# Substitutions at a nanobody interface with a bacterial cytoplasmic protein

A tryptophan, the only aromatic residue at the site, lay on a strand of the target, a cytoplasmic protein from Pseudomonadota. The site also included a second strand, a helix and several loops. The binder was a 118-residue nanobody.

Target sequence: MKTYRLNIWRHDRLLGHFDSGTPWAAEAVKDVAGRLGAADGYRLELLVATDERRVVESGPGGVRVLGIEPLFVKTSLDEHPRG

Starting nanobody: QVQLVESGGGLVQPGGSLRLSCVASGFTVSDVDVNWFRQAPGKEREFVAGVQEAFSRIYYADSVKGRFTVSRDDAKNTVYLQMNSLKPEDTGVYYCKRAPGTEYPALWGQGTQVTVSS

Folding the sequences together gives this model.
Amino acid sequence: MKTYRLNIWRHDRLLGHFDSGTPWAAEAVKDVAGRLGAADGYRLELLVATDERRVVESGPGGVRVLGIEPLFVKTSLDEHPRG
Amino acid sequence: QVQLVESGGGLVQPGGSLRLSCVASGFTVSDVDVNWFRQAPGKEREFVAGVQEAFSRIYYADSVKGRFTVSRDDAKNTVYLQMNSLKPEDTGVYYCKRAPGTEYPALWGQGTQVTVSS
């Protein structure tokens, strides 16, 4: 299962992100990204998570699992020849 | 060490052409958005052309569409701006900029002067 994250910057400030983990996630991030153009000051960073990590806390009583988080890595959906 | 260097500016007559280069050091241009801006005397810096690298999309300001073209040479780690049919209102200092990301701040080049005058 893939979860895509689209980090959204405007005028050099991080505004937040859009996540999709549905079967249509790639199409969703492409559609959202297509509406947020560089001419309007947007910059977009695409990440994907196909795995997860456990967030833990170590202490005198041992290791405690605080949560399970997706492991996001940078990716692209580049389908055009570069020229 | 980490820098952008513009070159290729100059004086050109209306209707002429120039090709600007933006050479990157310390990072790979194909991994980020490197965009072009310009600033005319007494005006704010404005977007000219750029890329949305994550989806291989290219954007142009309305005032330059059909006249300017962005391209990239990954082997030379260089972004280009081909400027055709130049007009006096295209006069200004042209900058390339790396947009910020999660692991790096925004980065500006020092600029190259373009003057369109008869």

Nothing was measured in a laboratory: all structures and outcomes were computed. Residues are numbered sequentially along each chain, and CDR1 to CDR3 are the nanobody's binding loops. Each round began from the best design so far.

## Round 1: Pro100Val

In the binder's CDR3, Pro100 lay against target Trp9 and Asp12 and formed a backbone hydrogen bond with Arg43. Pro100Val looked like an improvement in the prediction and was carried forward. Valine made the same contacts, so these did not explain the gain. Release from proline's rigid ring may have let the loop settle more comfortably.

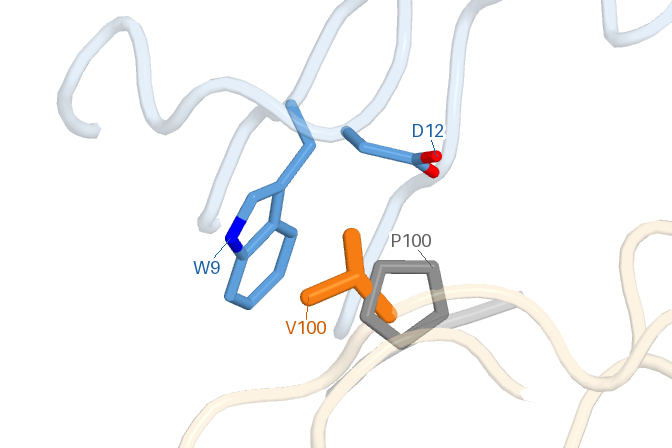
Pro100Val beside target Trp9 and Asp12, with the old side chain gray, the new one orange and target residues blue. Only one of the repeated predictions is pictured each time, with dashes for its possible hydrogen bonds; the text counts only contacts that most of the models share.

## Round 2: Ala106Ser

Ala106, also in CDR3, only grazed target Asp12. When Ala106Ser was introduced, predicted binding was essentially unchanged, and alanine stayed. Serine hydrogen-bonded to Asp12, but such a bond may merely replace one made with water.

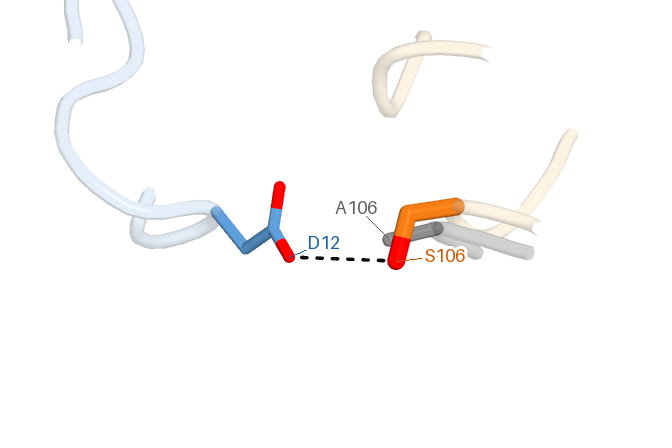
Ala106Ser with target Asp12.

## Round 3: Val100Trp

Val100 had inherited proline's contacts with target Trp9, Asp12 and Arg43. Val100Trp greatly decreased the predicted affinity and was discarded. Tryptophan still touched Trp9 and Asp12, but the backbone bond to Arg43 was gone. The bulky ring probably held the loop away from that strand.

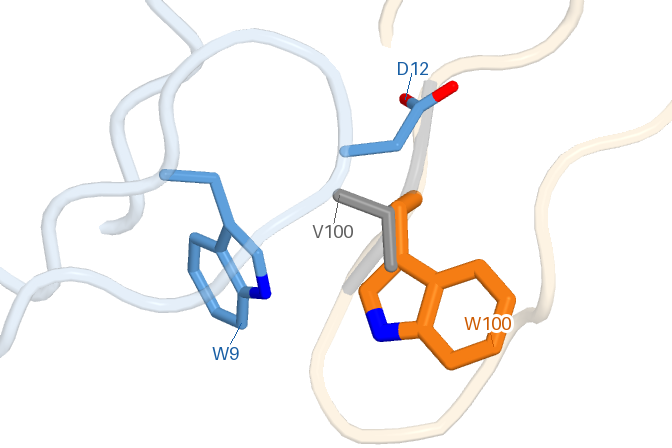
Val100Trp with target Trp9 and Asp12.

## Round 4: Asp33Phe

Asp33 in CDR1 formed a salt bridge with target Arg43. The Asp33Phe form was predicted to perform far worse than the best design so far and was dropped. Phenylalanine found no stable partner, and the binder shifted. Its Glu53 took over Arg43 but approached the like-charged target Glu45, while its Phe55 lost target Leu6 and Leu46. The original bridge seemed to help position the whole nanobody.

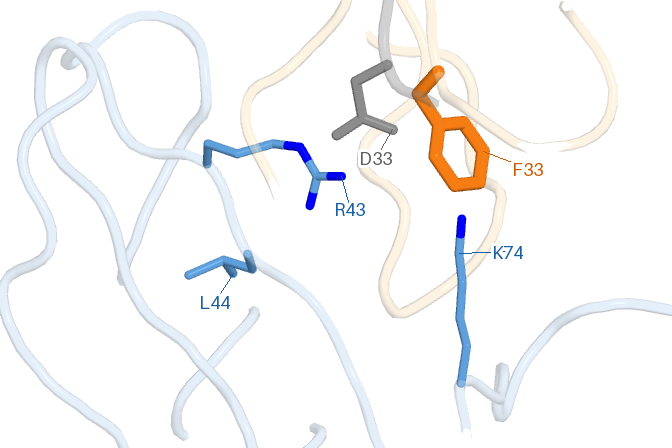
Asp33Phe with target Arg43, Leu44 and Lys74.

## Round 5: Phe55His

Phe55 in CDR2 nestled among target Leu6, Val29, Lys30, Ala33, Leu46, Leu77 and Glu79. Phe55His was likely a large setback and was rejected. The variant could not be placed on the target reliably, so its contacts were unknown. A smaller, more polar ring presumably suited this largely hydrophobic pocket poorly.

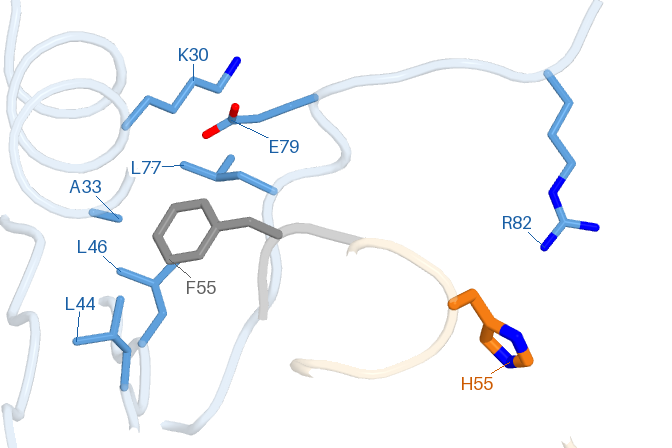
Phe55His, laid onto the earlier design's pose, with target Lys30, Ala33, Leu44, Leu46, Leu77, Glu79 and Arg82.

## Round 6: Gln52Glu, Ser56Arg and Thr102Ser

In CDR2, Gln52 touched target Leu44 and hydrogen-bonded to the Leu36 backbone, while Ser56 rested on Asp78. In CDR3, Thr102 hydrogen-bonded to target Glu45. The triple mutant looked like a step forward in the prediction, and all three substitutions were kept.

Glu52 only brushed Leu44, Arg56 formed a salt bridge with Asp78, and Ser102 added a backbone bond to Glu45. Binder Glu53 gained a backbone bond to target Ser76, and binder Arg57 gained contact with Glu79 while releasing the Lys30 backbone. Charge pairing with the acidic loop was a plausible benefit, but no single substitution could be credited.

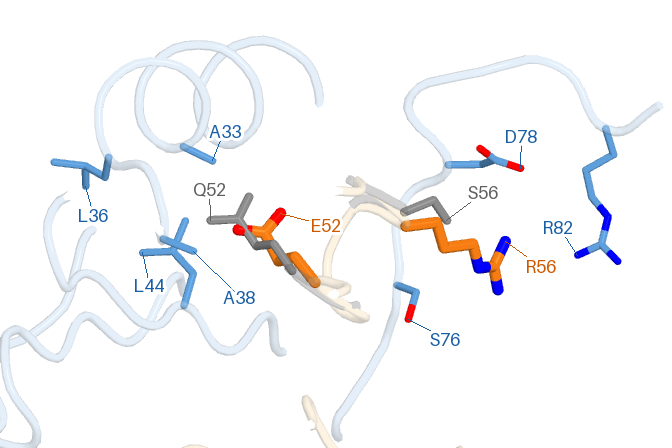
Ser56Arg and Gln52Glu with target Ala33, Leu36, Ala38, Leu44, Ser76, Asp78 and Arg82.

## Round 7: Arg57Trp, Ala99Trp and Val100Asp

Arg57 in CDR2 hydrogen-bonded to the backbone of target Ala33 and touched Glu79. In CDR3, Ala99 rested on target Arg43, and Val100 engaged Trp9 and Arg43. With these substitutions, predicted binding was greatly weakened, and none was retained.

Trp57 lay along the target helix, and Trp99 reached Trp9, Arg43 and Leu44, but Asp100 made only glancing contacts. Backbone bonds to target Arg43, Glu45, Ser76 and Glu79 disappeared. The added packing apparently could not offset those losses, although the blame could not be divided.

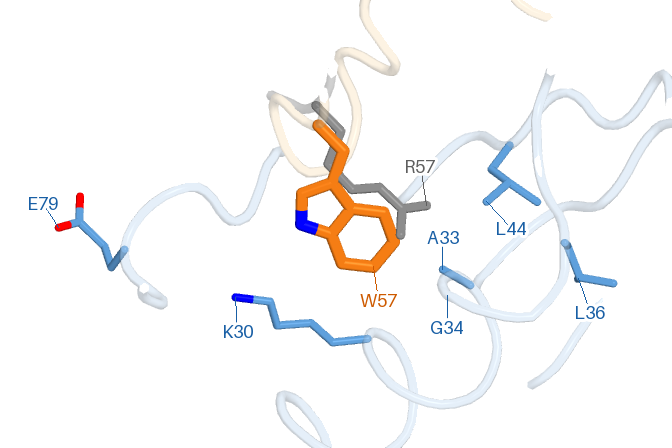
Arg57Trp with target Lys30, Ala33, Gly34, Leu36, Leu44 and Glu79.

## Round 8: Ser102Ala

Ser102 hydrogen-bonded to target Glu45 through both side chain and backbone. Ser102Ala did not appreciably alter the predicted affinity, and serine remained. Alanine lost those bonds and rested on Trp9, suggesting that they were dispensable when another small residue took this place.

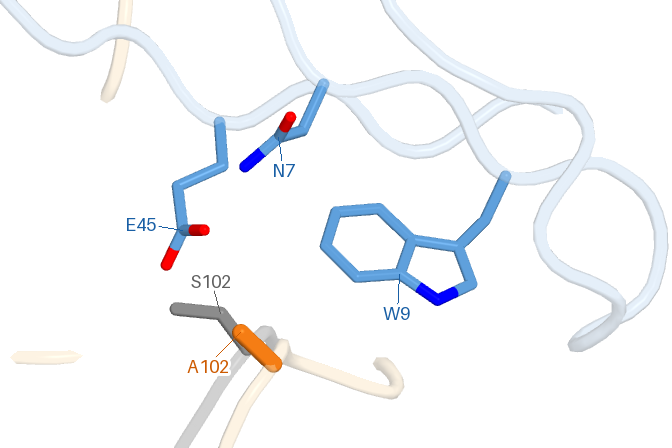
Ser102Ala with target Asn7, Trp9 and Glu45.

## Round 9: Ala54Trp, Arg57Lys and Tyr59Ile

In CDR2, Ala54 paired backbone to backbone with target Leu77, Arg57 engaged Ala33 and Glu79, and Tyr59 covered Gly37 and Ala38. This form was predicted to perform far worse than the best design so far and was set aside.

Trp54 kept the backbone bond but pressed against Lys30, Ala33, Leu44, Leu46 and Leu77, overlapping the pocket used by binder Phe55. The pose shifted, Phe55 lost Leu6 and Val29, and neither Lys57 nor Ile59 held a steady contact. Crowding and the loss of flanking support may both have contributed.

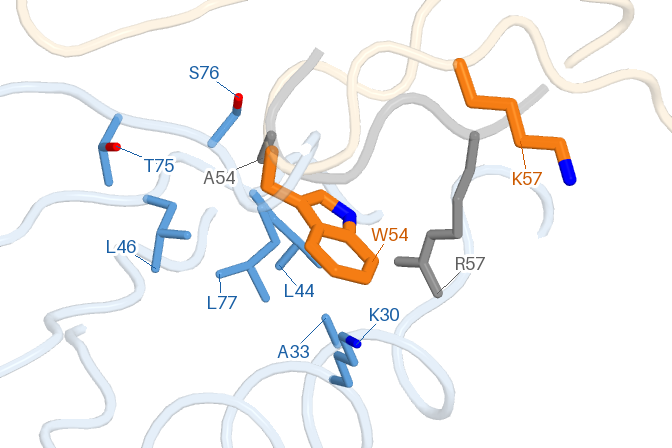
Ala54Trp and Arg57Lys with target Lys30, Ala33, Leu44, Leu46, Thr75, Ser76 and Leu77.

## Round 10: Tyr59Phe

The ring of Tyr59 lay over target Gly37 and Ala38. Tyr59Phe was likely an improvement and was adopted. Phenylalanine covered the same residues, and binder Phe55 gained contact with target Leu44. The small, nonpolar residues of this target loop probably favored a flat ring and had little use for its hydroxyl.

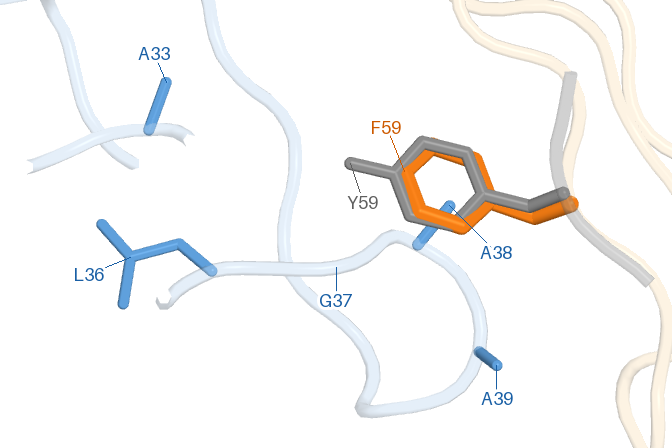
Tyr59Phe with target Ala33, Leu36, Gly37, Ala38 and Ala39.

## Round 11: Phe55Tyr

Phe55 now touched target Leu44 along with the rest of its pocket, and paired with the Glu79 backbone. Phe55Tyr looked like a step backward in the prediction and was not kept. Tyrosine retained only Lys30, Ala33 and Leu46, and binder Ala54 lost its bond to Leu77. A new salt bridge from binder Glu53 to target Lys74 did not compensate. As with histidine, the pocket seemed to resist a polar group.

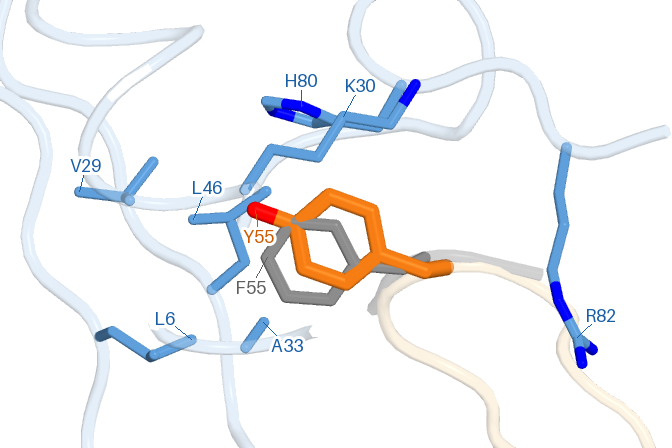
Phe55Tyr with target Leu6, Val29, Lys30, Ala33, Leu46, His80 and Arg82.

## Round 12: Glu52Leu

Glu52 made only slight contact with target Leu44. When Glu52Leu was introduced, predicted binding fell sharply, so glutamate stayed. Leucine packed against Leu44, but binder Phe55 lost that contact, and binder Arg57 lost its bonds to the Ala33 and Leu36 backbones. A polar residue at position 52 may have helped organize its neighbors.

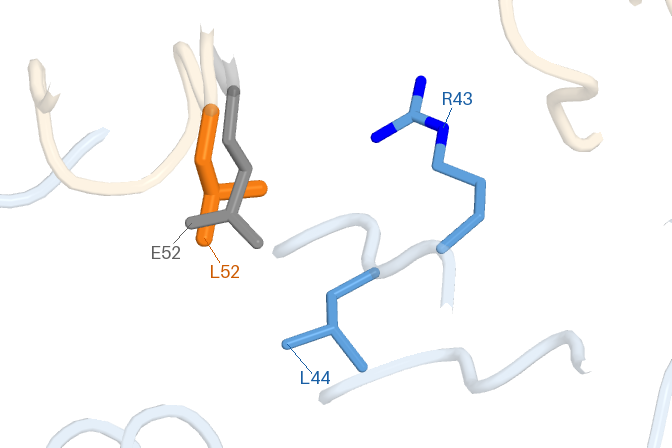
Glu52Leu with target Arg43 and Leu44.

## Round 13: Glu52Leu, Phe55Gln and Ala106Asn

Glu52 and Ala106 lightly touched target Leu44 and Asp12, respectively, while Phe55 filled the pocket. Together the substitutions greatly decreased the predicted affinity and were abandoned. No trustworthy pose emerged. Glu52Leu had already been damaging alone, and polar glutamine probably suited the pocket badly; the effect of Asn106 could not be separated.

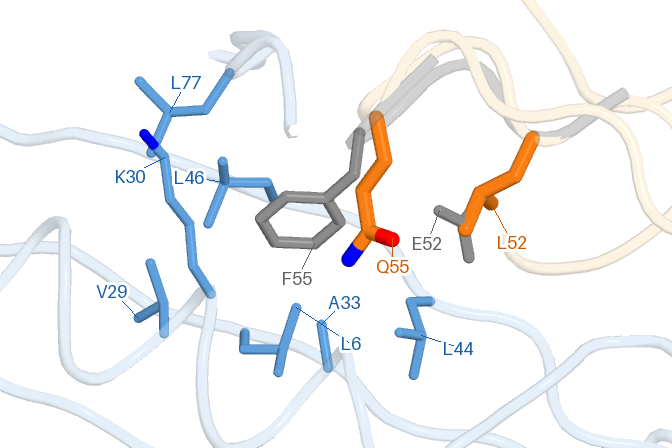
Phe55Gln and Glu52Leu, laid onto the earlier design's pose, with target Leu6, Val29, Lys30, Ala33, Leu44, Leu46 and Leu77.

## Round 14: Tyr104Leu

Tyr104 in CDR3 hydrogen-bonded to target Arg43. The Tyr104Leu form was predicted to perform on a par with the best design so far, which remained unchanged. Leucine made no lasting contact. The bond probably mattered little because other binder residues already held Arg43.

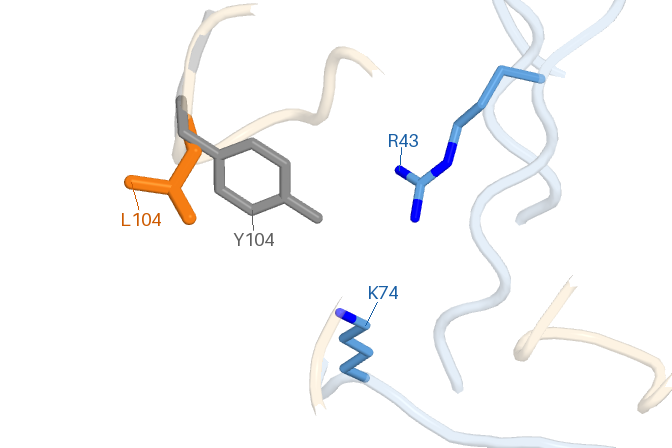
Tyr104Leu with target Arg43 and Lys74.

## Round 15: Arg56Tyr, Val100Gln and Ser102Arg

Arg56 bridged to target Asp78, Val100 engaged Trp9 and Arg43, and Ser102 engaged Trp9 and Glu45. The combination was likely a severe setback and was discarded.

Tyr56 lay against Ser76 and His80, Gln100 made its backbone bond to Asp12 instead of Arg43, and Arg102 formed a salt bridge with Glu45. CDR2 lost its bonds to target Ser76 and Leu77, and binder Phe55 lost Val29. The new bridge apparently could not repay disruption across both loops.

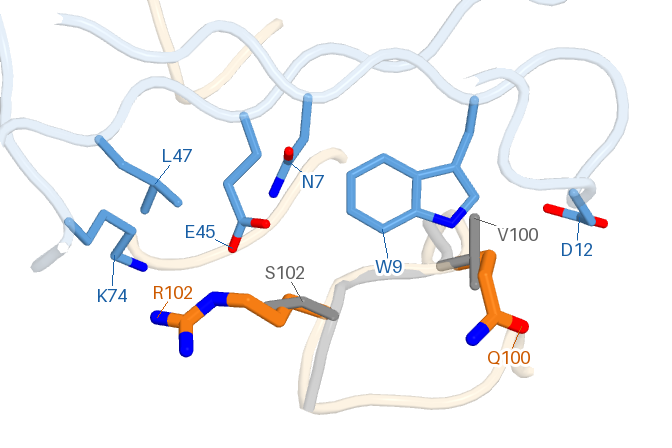
Ser102Arg and Val100Gln with target Asn7, Trp9, Asp12, Glu45, Leu47 and Lys74.

## Round 16: Ala106Asp

Ala106 still sat at the edge of target Asp12. The Ala106Asp mutant looked weaker in the prediction and was rejected. It brought negative charges together, and binder Val100 lost its hold on Trp9 and Arg43, with Gly101 bonding to Arg43 instead. The salt bridge from binder Asp33 also broke. Since neutral serine had been tolerated, repulsion was the probable cause.

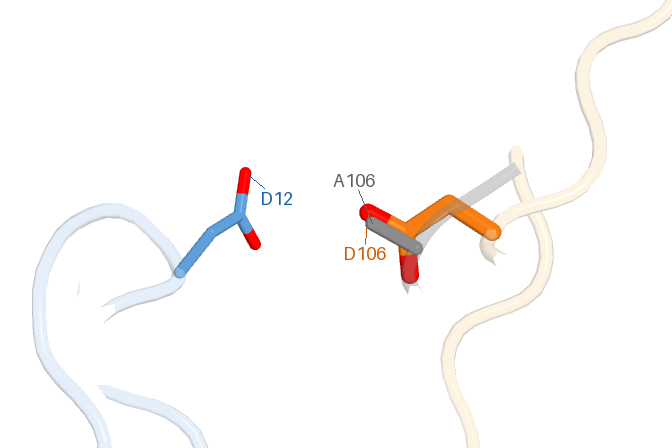
Ala106Asp with target Asp12.

## Round 17: Ala54Val

Ala54 contributed a backbone bond to target Leu77. When Ala54Val was introduced, predicted binding was weakened, and alanine was retained. Valine reached Leu44 and Leu46 but lost that bond. Binder Phe55 also lost Leu6, Glu53 lost Ser76, and Asp33 no longer formed its salt bridge. Even modest bulk here seemed to unseat the neighboring pocket residue.

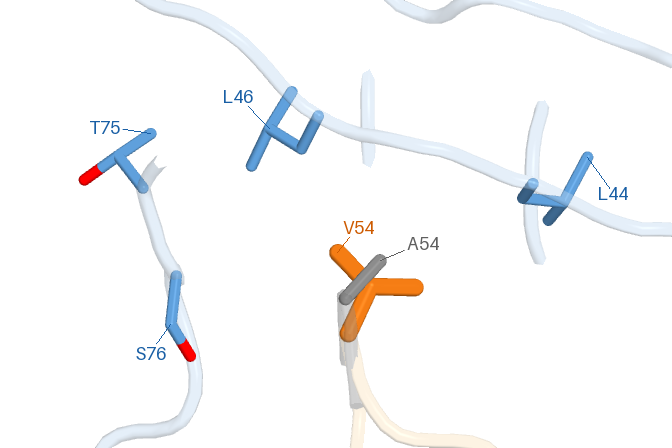
Ala54Val with target Leu44, Leu46, Thr75 and Ser76.

## Round 18: Ala54Leu, Arg56Asn and Arg57Lys

Ala54 bonded to target Leu77, Arg56 bridged to Asp78, and Arg57 linked the Ala33 and Leu36 backbones with a salt bridge to Glu79. These substitutions greatly decreased the predicted affinity and were not adopted.

Leu54 touched Leu44 and Leu46 but lost the backbone bond, while binder Phe55 lost Leu6 and Val29. Asn56 had no steady partner, and Lys57 merely grazed Gly34. Lysine kept the charge but lacked arginine's broad hydrogen-bonding group, which may have compounded the crowding and the loss of the Asp78 bridge.

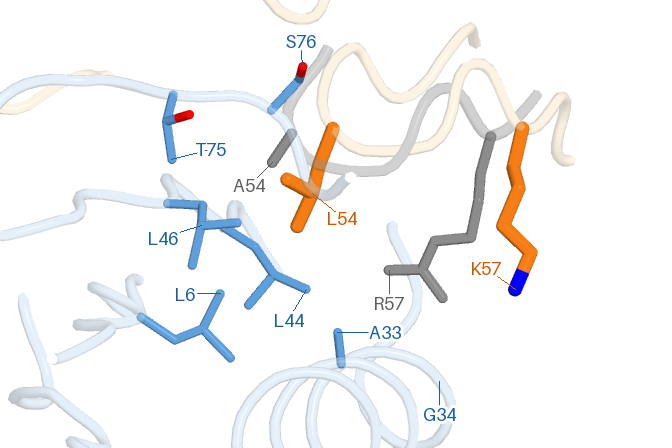
Ala54Leu and Arg57Lys with target Leu6, Ala33, Gly34, Leu44, Leu46, Thr75 and Ser76.

## The resulting design

The best design overall came from round 10 and carried Gln52Glu, Ser56Arg, Tyr59Phe, Pro100Val and Thr102Ser. It was predicted to bind far better than the starting nanobody, with a confidently modelled interface.

Final sequence: QVQLVESGGGLVQPGGSLRLSCVASGFTVSDVDVNWFRQAPGKEREFVAGVEEAFRRIFYADSVKGRFTVSRDDAKNTVYLQMNSLKPEDTGVYYCKRAVGSEYPALWGQGTQVTVSS

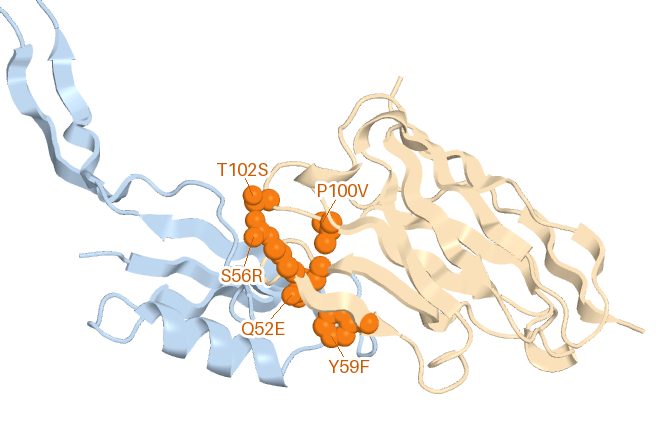
The whole final complex, with the target pale blue, the binder pale orange and side chains that differ from the start as orange spheres.

## What the target wanted

The predictions favored phenylalanine at binder position 55, seated in the hydrophobic pocket between the target's helix and strands, with a small alanine at 54 beside it. They favored another phenylalanine at 59, over target Gly37 and Ala38, and a compact valine at 100, against Trp9 and bonded to the Arg43 backbone.

Around this core, the predictions favored complementary charge: binder Asp33 for target Arg43 and, on evidence from combined substitutions only, arginines at 56 and 57 for Asp78 and Glu79. Position 52 preferred glutamate to leucine despite scant direct contact. Positions 102, 104 and 106 each accepted a neutral replacement.

The features to avoid were polar groups at 55, extra bulk at 54 or 100, hydrophobic replacements at 33 or 52, and negative charge at 106 beside target Asp12. In these models, new contacts seldom paid for disturbing the phenylalanine pocket or the backbone hydrogen bonds.